Scientist: Our target is YukD, from Bacillaceae. Where does the binder, a nanobody, sit on it?

The target sequence is: MATQSHINVTVDFSLCQDGAYDVRIPIGQPVKQLIGNIIDALKLDVRKEELFAMQVPLKQLILADDDRIAAFPITNGDVLVVLPSTSARTNVS

The starting nanobody is: QLQLVESGGGLVQAGGSMRLSCAASRNLNGYNLGWHRQAPGKQRELVAKILDDLEIYADSVKGRFTISRDNTKNTVYLQMNSLKVEDTAVYYCAATDSRGGEDYWGQGTQVTVSS

This is the structural model for those sequences.
């Protein structure tokens, strides 16, 4: 049983051409809702329809859009990297 | 029209605590709620935001301030602990719909931290 409803993490949008942000996140929301709320709260210029995963590289975890933080061993101080969809990878040549 | 009224500001010694309240004229569901502050001669800056249960804090206040809300009272709070002189500012409550629609602001409440 989790004794806390929130954790303090860094959410890293560098793969979406933005920065990293320290946030206190609820652990019971689907990842897609969580990502969308962070984008809205910070007014980031990132298309949330194209985002559907997070990874925690140091723990070798990947969370899909319907996953919830509470189901994974993610703790305060972790860095969660937002993964853009493959369609955001545009070939220009 | 959403109306916001701040209360709870005043004078406090460094190291002390203070709780700001912001009463809203209607339900806050779906609003990106926050506290901003403006020190003399400085630009207004974000202090904290809450959207649903997501909380965001400025680096300068992280670990010391806590934003919360009570939807049954249409109220958002800022609990400020371990106050420093540099926290002295006018604190404003703000609300925006989740996609950056109309911004609503309170009139502000002065917080003064004395050494």
């Amino acid at each position: 049983m989790a004794t806390q409803s929130h954790i303090n993490v860094t959410v890293d949008f560098s793969l979406c051409q933005d920065g990293a942000y320290d946030v206190r996140i609820p652990i019971g929301q689907p990842v897609k809702q969580l990502i969308g709320n962070i984008i809205d709260a910070l007014k980031l210029d990132v298309r949330k329809e194209e985002l559907f995963a997070m990874q925690v590289p140091l723990k070798q975890l990947i969370l899909a859009d319907d996953d919830r933080i509470a189901a994974f061993p993610i703790t305060n101080g972790d860095v969660l990297v937002v993964l853009p969809s493959t369609s955001a990878r545009t070939n220009v040549s | 029209q959403l109306q916001l009224v701040e209360s709870g500001g005043g004078l406090v010694q460094a190291g002390g605590s203070m709780r700001l309240s912001c009463a809203a004229s209607r339900n806050l569901n779906g609003y990106n709620l926050g506290w901003h502050r403006q020190a003399p001669g400085k630009q207004r800056e974000l202090v904290a935001k809450i959207l649903d249960d997501l909380e965001i804090y400025a680096d300068s206040v992280k670990g010391r301030f806590t934003i919360s809300r009570d939807n049954t009272k249409n109220t958002v709070y800022l609990q400020m602990n371990s106050l420093k002189v540099e926290d002295t500012a006018v604190y404003y409550c703000a609300a925006t719909d989740s996609r950056g629609g109309e911004d609503y602001w309170g009139q502000g409440t002065q917080v003064t931290v004395s050494s």

Colleague: It is modelled against a helix carrying target Asn37, Asp40 and Ala41, and neighbouring strands carrying His6, Val23 and Arg24. Numbering runs sequentially along each chain, without an antibody scheme. Every structure and outcome here is computed, with nothing measured in a lab. Each trial is compared with the parent sequence, meaning the best design so far.

Scientist: Take D52T, in the nanobody's CDR2. Is that a stronger binder, a weaker binder, or no change?

Colleague: A far weaker binder, by prediction. Binder Asp52 hydrogen-bonds to target Asn37, and with threonine no reliable complex emerges. Threonine can hydrogen-bond too, so aspartate's particular shape or charge may matter.

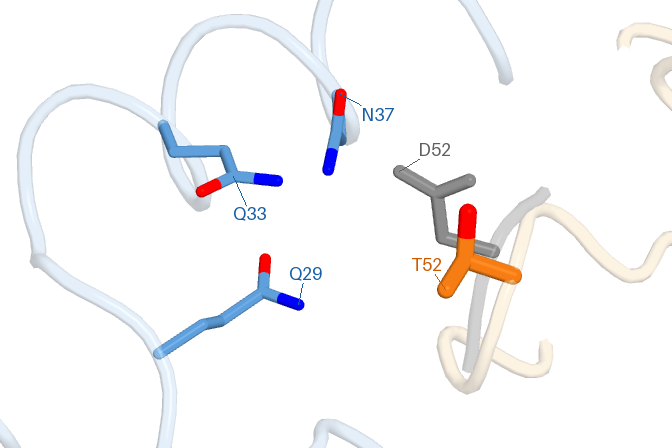
D52T is shown with the old side chain in gray, the new one in orange, and target Gln29, Gln33 and Asn37 in blue. Only one of the repeated predictions is pictured each time, with dashes for its possible hydrogen bonds; the discussion ignores those that don't recur across predictions.

Scientist: Does binding rise after D103P, in CDR3?

Colleague: No, it is predicted to fall sharply. Binder Asp103 only grazes target Lys43, yet the variant cannot be placed with confidence. That contact doesn't explain the loss; proline may distort the loop by restricting its backbone.

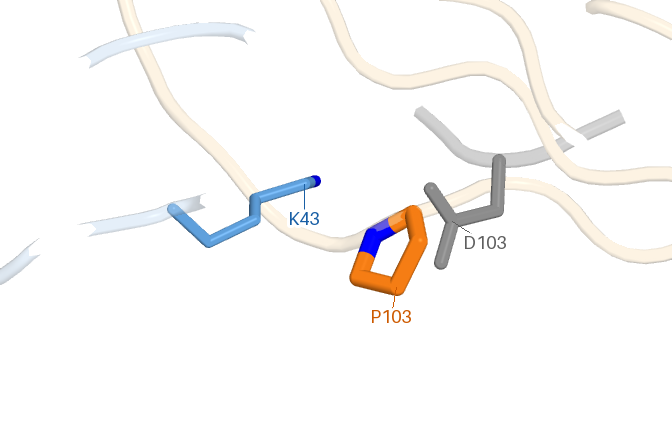
A close view shows D103P with target Lys43.

Scientist: How does L51Q, in CDR2, change affinity for the target?

Colleague: It probably lowers it greatly, going by the prediction. Binder Leu51 rests against Asn37 and Ala41 on the target helix, while the glutamine variant has no dependable placement. A polar amide is probably a poor cover for alanine's methyl group.

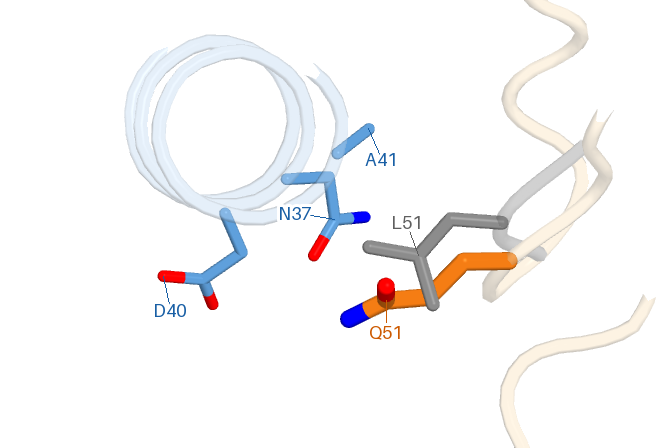
L51Q appears beside target Asn37, Asp40 and Ala41.

Scientist: Is binding lost with D53T, also in CDR2?

Colleague: Yes, predicted binding declines steeply. Binder Asp53 lies against target Pro26 and hydrogen-bonds through its backbone to target His6. With threonine the arrangement becomes uncertain, perhaps because a side chain that branches so near the backbone suits this turn poorly.

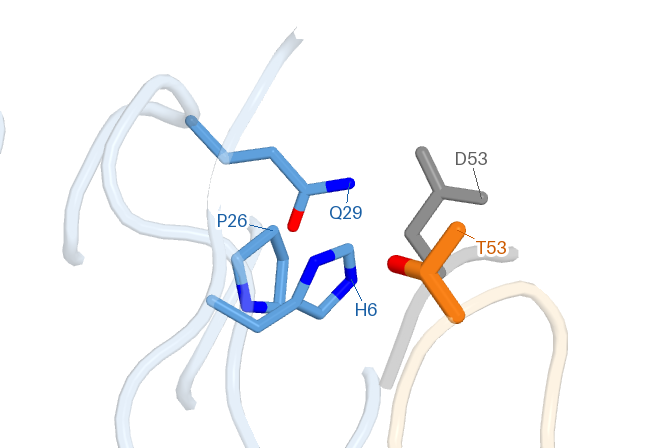
D53T is drawn with target His6, Pro26 and Gln29.

Scientist: How would you sort D52L: stronger, weaker, or unchanged?

Colleague: Much weaker, as computed, with no trustworthy pose. Leucine branches like aspartate, but its side chain cannot hydrogen-bond to target Asn37. Together with the threonine result, that suggests binder position 52 needs polar atoms in a particular geometry.

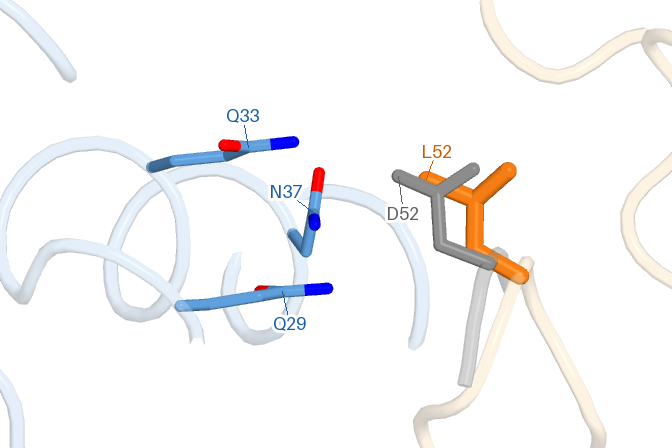
Target Gln29, Gln33 and Asn37 are shown around D52L.

Scientist: Tell me whether binding rises after E55Y, in CDR2.

Colleague: No, it is expected to fall a long way. Binder Glu55 pairs backbone to backbone with target Arg24, lies along it and forms a salt bridge with it. The tyrosine variant finds no clear position, plausibly because a neutral ring cannot replace that charge pairing.

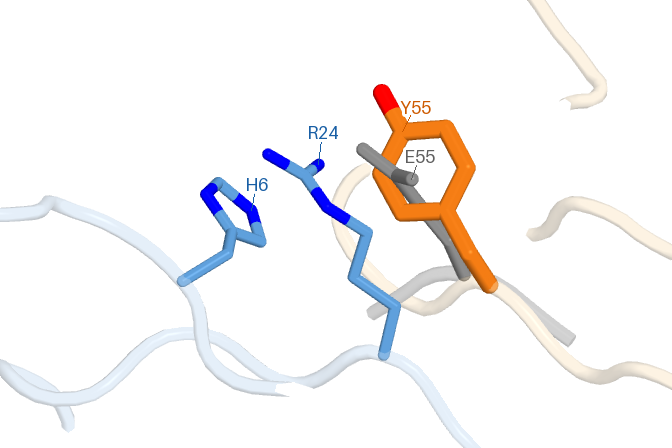
E55Y is seen next to target His6 and Arg24.

Scientist: What does S98R, in CDR3, do to affinity?

Colleague: It raises predicted affinity, and S98R joins the parent sequence. Binder Ser98 has no consistent contact, whereas arginine reaches the helix, hydrogen-bonding to target Asn37 and forming a salt bridge with Asp40. Binder Leu51 now also leans on that aspartate. These gains appear to outweigh having the positive target Lys48 nearby.

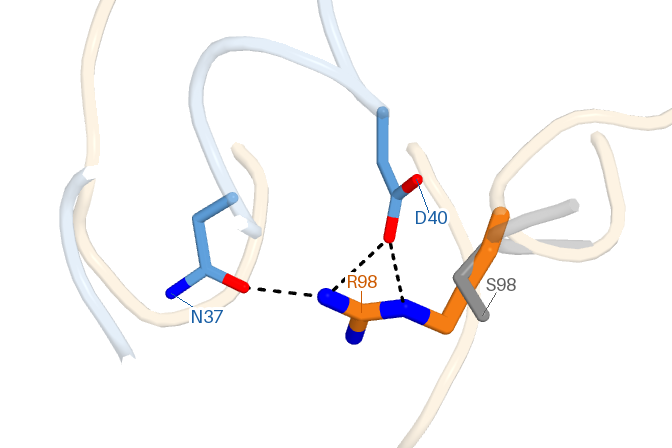
S98R is shown with target Asn37 and Asp40.

Scientist: On that parent sequence, is binding lost with D53E?

Colleague: No, it is predicted to stay about the same. Binder Glu53 keeps the backbone bond to target His6 and the contact with Pro26, so a longer side chain seems tolerated. Binder Asp52 gains a hydrogen bond to target Gln29 without evident benefit, and the parent sequence keeps Asp53.

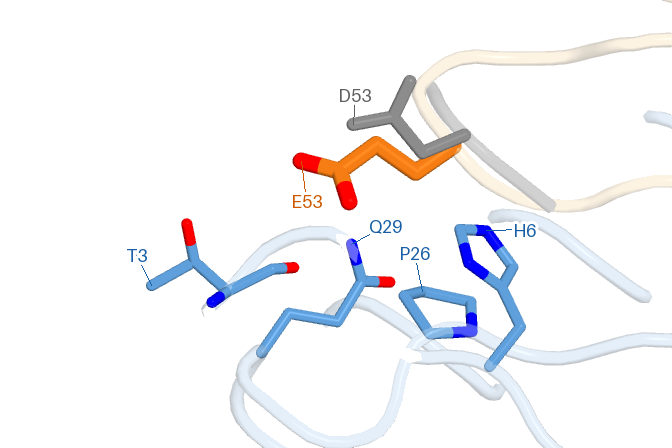
D53E appears with target Thr3, His6, Pro26 and Gln29.

Scientist: Does L54D, in CDR2, count as stronger, weaker, or no change?

Colleague: Far weaker in the prediction. Binder Leu54 nestles between strand and helix, against target Val23, Ile25, Asn37 and Ile38. Aspartate gives no convincing complex, probably because burying a charge among mostly hydrophobic side chains is costly.

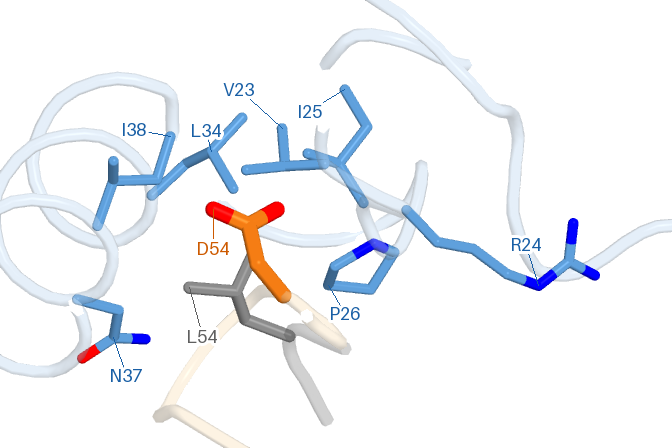
The L54D variant is laid onto the earlier design's pose, near target Val23, Ile25, Asn37 and Ile38.

Scientist: Does binding go up after E55L?

Colleague: No, modelled binding drops heavily, and the placement is unreliable. In this parent sequence, binder Glu55 hydrogen-bonds to target His6 as well as engaging Arg24. Leucine could lie along arginine's carbon chain, but its side chain offers no charge or hydrogen bond, which may explain the drop.

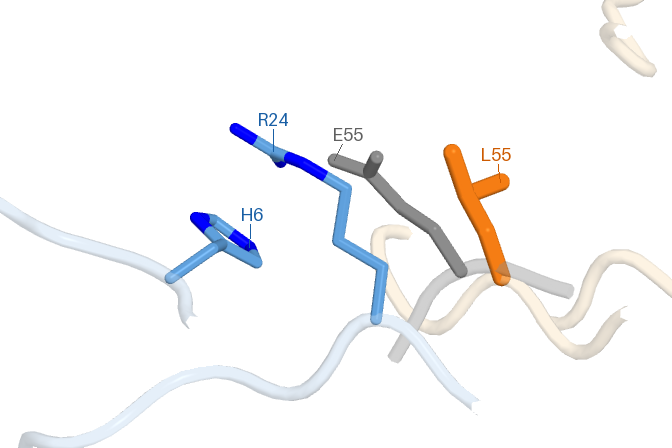
A close view shows E55L with target His6 and Arg24.

Scientist: How does L54W affect affinity?

Colleague: It is expected to lower it severely. Binder Leu54 fits against target Val23, Ile25 and Ile38, but tryptophan yields no settled pose. Being hydrophobic is apparently not enough, and the double ring may be too bulky for the space.

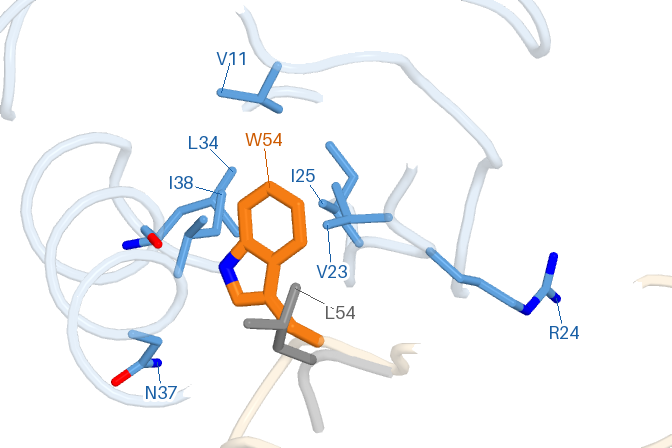
The L54W variant is overlaid on the earlier design's pose, with target Val23, Ile25, Leu34 and Ile38.

Scientist: Is binding lost with E55V?

Colleague: Yes, computed binding declines greatly, leaving no credible pose. Valine cannot reproduce the salt bridge from binder Glu55 to target Arg24. It generally suits strands, so the result suggests that backbone pairing needs help from the side chain here.

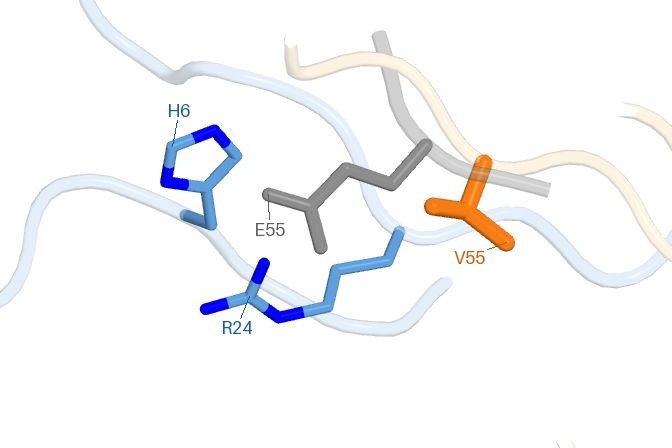
E55V is drawn beside target His6 and Arg24.

Scientist: Where does N32I, in CDR1, belong: stronger, weaker, or unchanged?

Colleague: It is predicted to be far stronger, so the parent sequence now carries N32I with S98R. Binder Asn32 sits against target Ala41, while isoleucine only brushes Asp40, Ala41 and Lys43. Those light contacts don't explain so large a gain. Possibly a nonpolar side chain is easier to shield from water beside the helix.

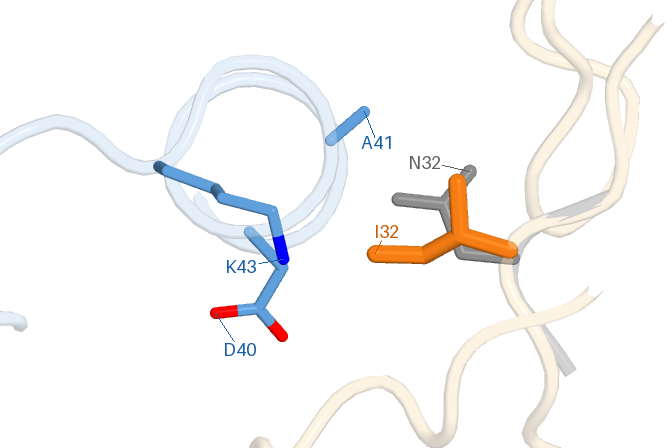
N32I appears with target Asp40, Ala41 and Lys43.

Scientist: In this background, does binding rise after D52T?

Colleague: No, predicted binding again falls sharply. Here binder Asp52 touches target Asn37 and hydrogen-bonds through its backbone to Gln29, and threonine leaves the complex unresolved. The two retained mutations do not seem to make the aspartate dispensable.

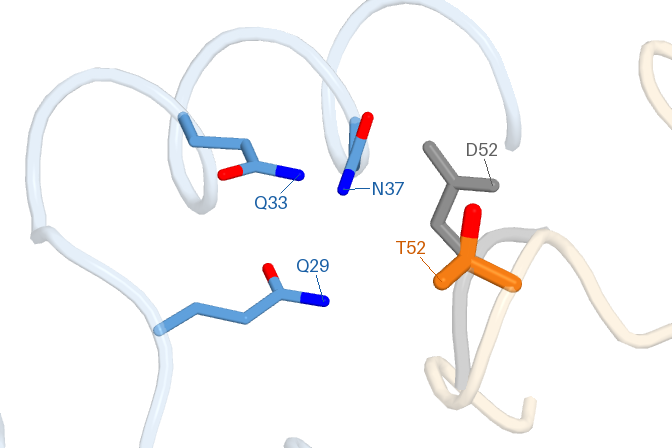
D52T is shown among target Gln29, Gln33 and Asn37.

Scientist: How does affinity change with L54F?

Colleague: It is computed to drop a great deal. Binder Leu54's fit against target Val23, Ile25, Asn37 and Ile38 gives way to an uncertain placement. Phenylalanine is smaller than tryptophan, but its flat, rigid ring may still be a poor match for this hollow.

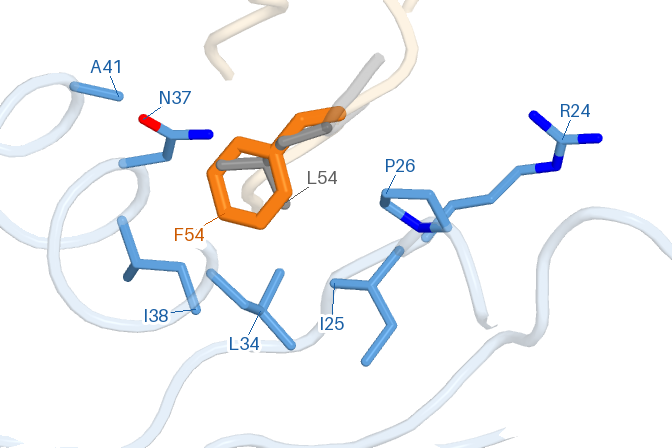
L54F is seen with target Ile25, Leu34, Asn37 and Ile38.

Scientist: Is binding lost with D53Q?

Colleague: No, predicted binding improves, and D53Q enters the parent sequence. Binder Gln53 keeps aspartate's backbone bond to target His6 and its contact with Pro26, so the differences lie elsewhere. Binder Ile32 settles onto target Ala41, and binder Ile56 onto target Val23. Binder Asp52 now bonds to target Gln29 through its side chain instead of its backbone, but loses its packing against Asn37, as binder Glu55 does against target His6. A neutral side chain that is unbranched near the backbone may let the loop seat better.

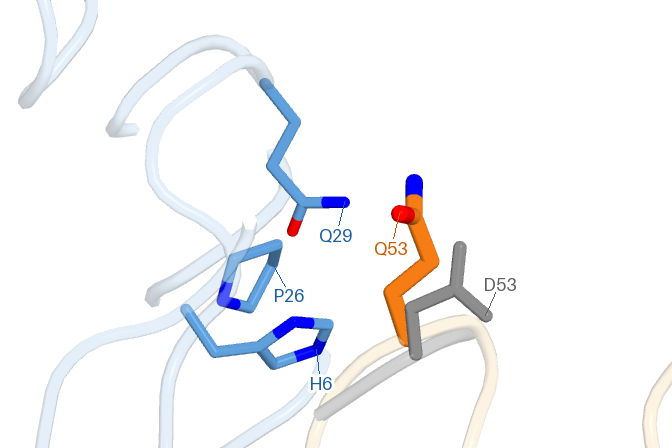
D53Q is drawn with target His6, Pro26 and Gln29.

Scientist: Would you call I56R, in CDR2, stronger, weaker, or no different?

Colleague: Much weaker, according to the prediction. Binder Ile56 covers target Val23 and Leu42, and the arginine variant has no dependable pose. A long, charged side chain probably sits badly on that hydrophobic patch.

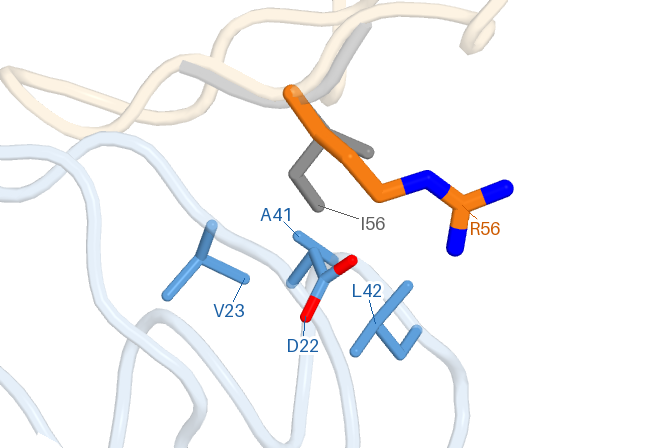
The I56R variant is placed on the earlier design's pose, beside target Asp22, Val23, Ala41 and Leu42.

Scientist: Does binding increase after L54Y?

Colleague: No, it is predicted to fall steeply. Binder Leu54 contacts target Val23, Asn37 and Ile38 here, whereas tyrosine gives no reliable complex. It adds both a ring and a polar group, consistent with a site that tolerates neither bulk nor polarity.

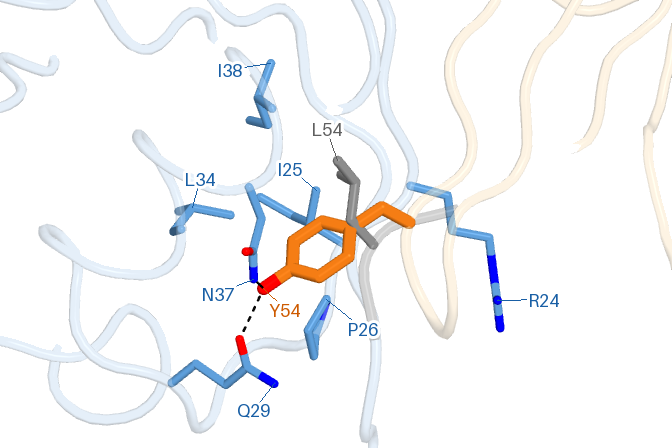
L54Y appears near target Ile25, Leu34, Asn37 and Ile38.

Scientist: Which design ranks highest overall?

Colleague: The one carrying N32I, D53Q and S98R. It ranks far above the start, and its interface is predicted with confidence.

Its sequence is: QLQLVESGGGLVQAGGSMRLSCAASRNLNGYILGWHRQAPGKQRELVAKILDQLEIYADSVKGRFTISRDNTKNTVYLQMNSLKVEDTAVYYCAATDRRGGEDYWGQGTQVTVSS

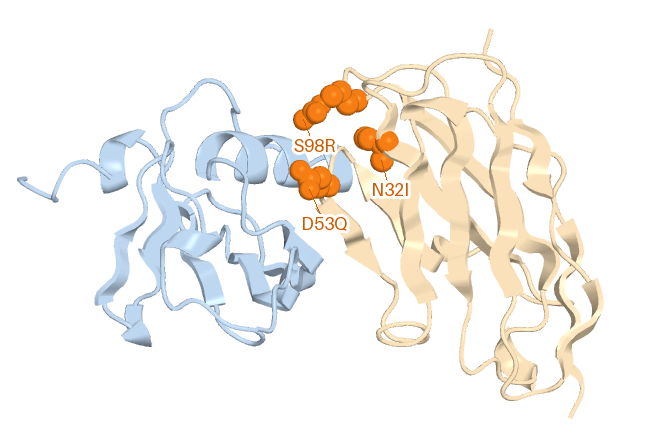
The whole final complex shows the target in pale blue and the binder in pale orange, with side chains that differ from the start as orange spheres.

Scientist: So what does this target want from a binder?

Colleague: The predictions favor an interface carried by CDR2, with aliphatic side chains at its centre: binder Leu51 on the target helix, Leu54 between helix and strand, and Ile56 over target Val23 and Leu42. Around them, they favor binder Asp52 for hydrogen bonds to target Gln29, Gln33 and Asn37, and binder Glu55 for pairing with target Arg24. Glutamine is preferred at binder position 53. From the other loops, they favor isoleucine at 32, beside target Ala41, and arginine at 98, reaching target Asn37 and Asp40.

They argue against glutamine at binder position 51, aspartate or aromatic rings at 54, and arginine at 56, all of which probably disturb the hydrophobic fit. They also disfavor threonine or leucine at 52, threonine at 53, hydrophobic or aromatic replacements for the acid at 55, and proline at 103.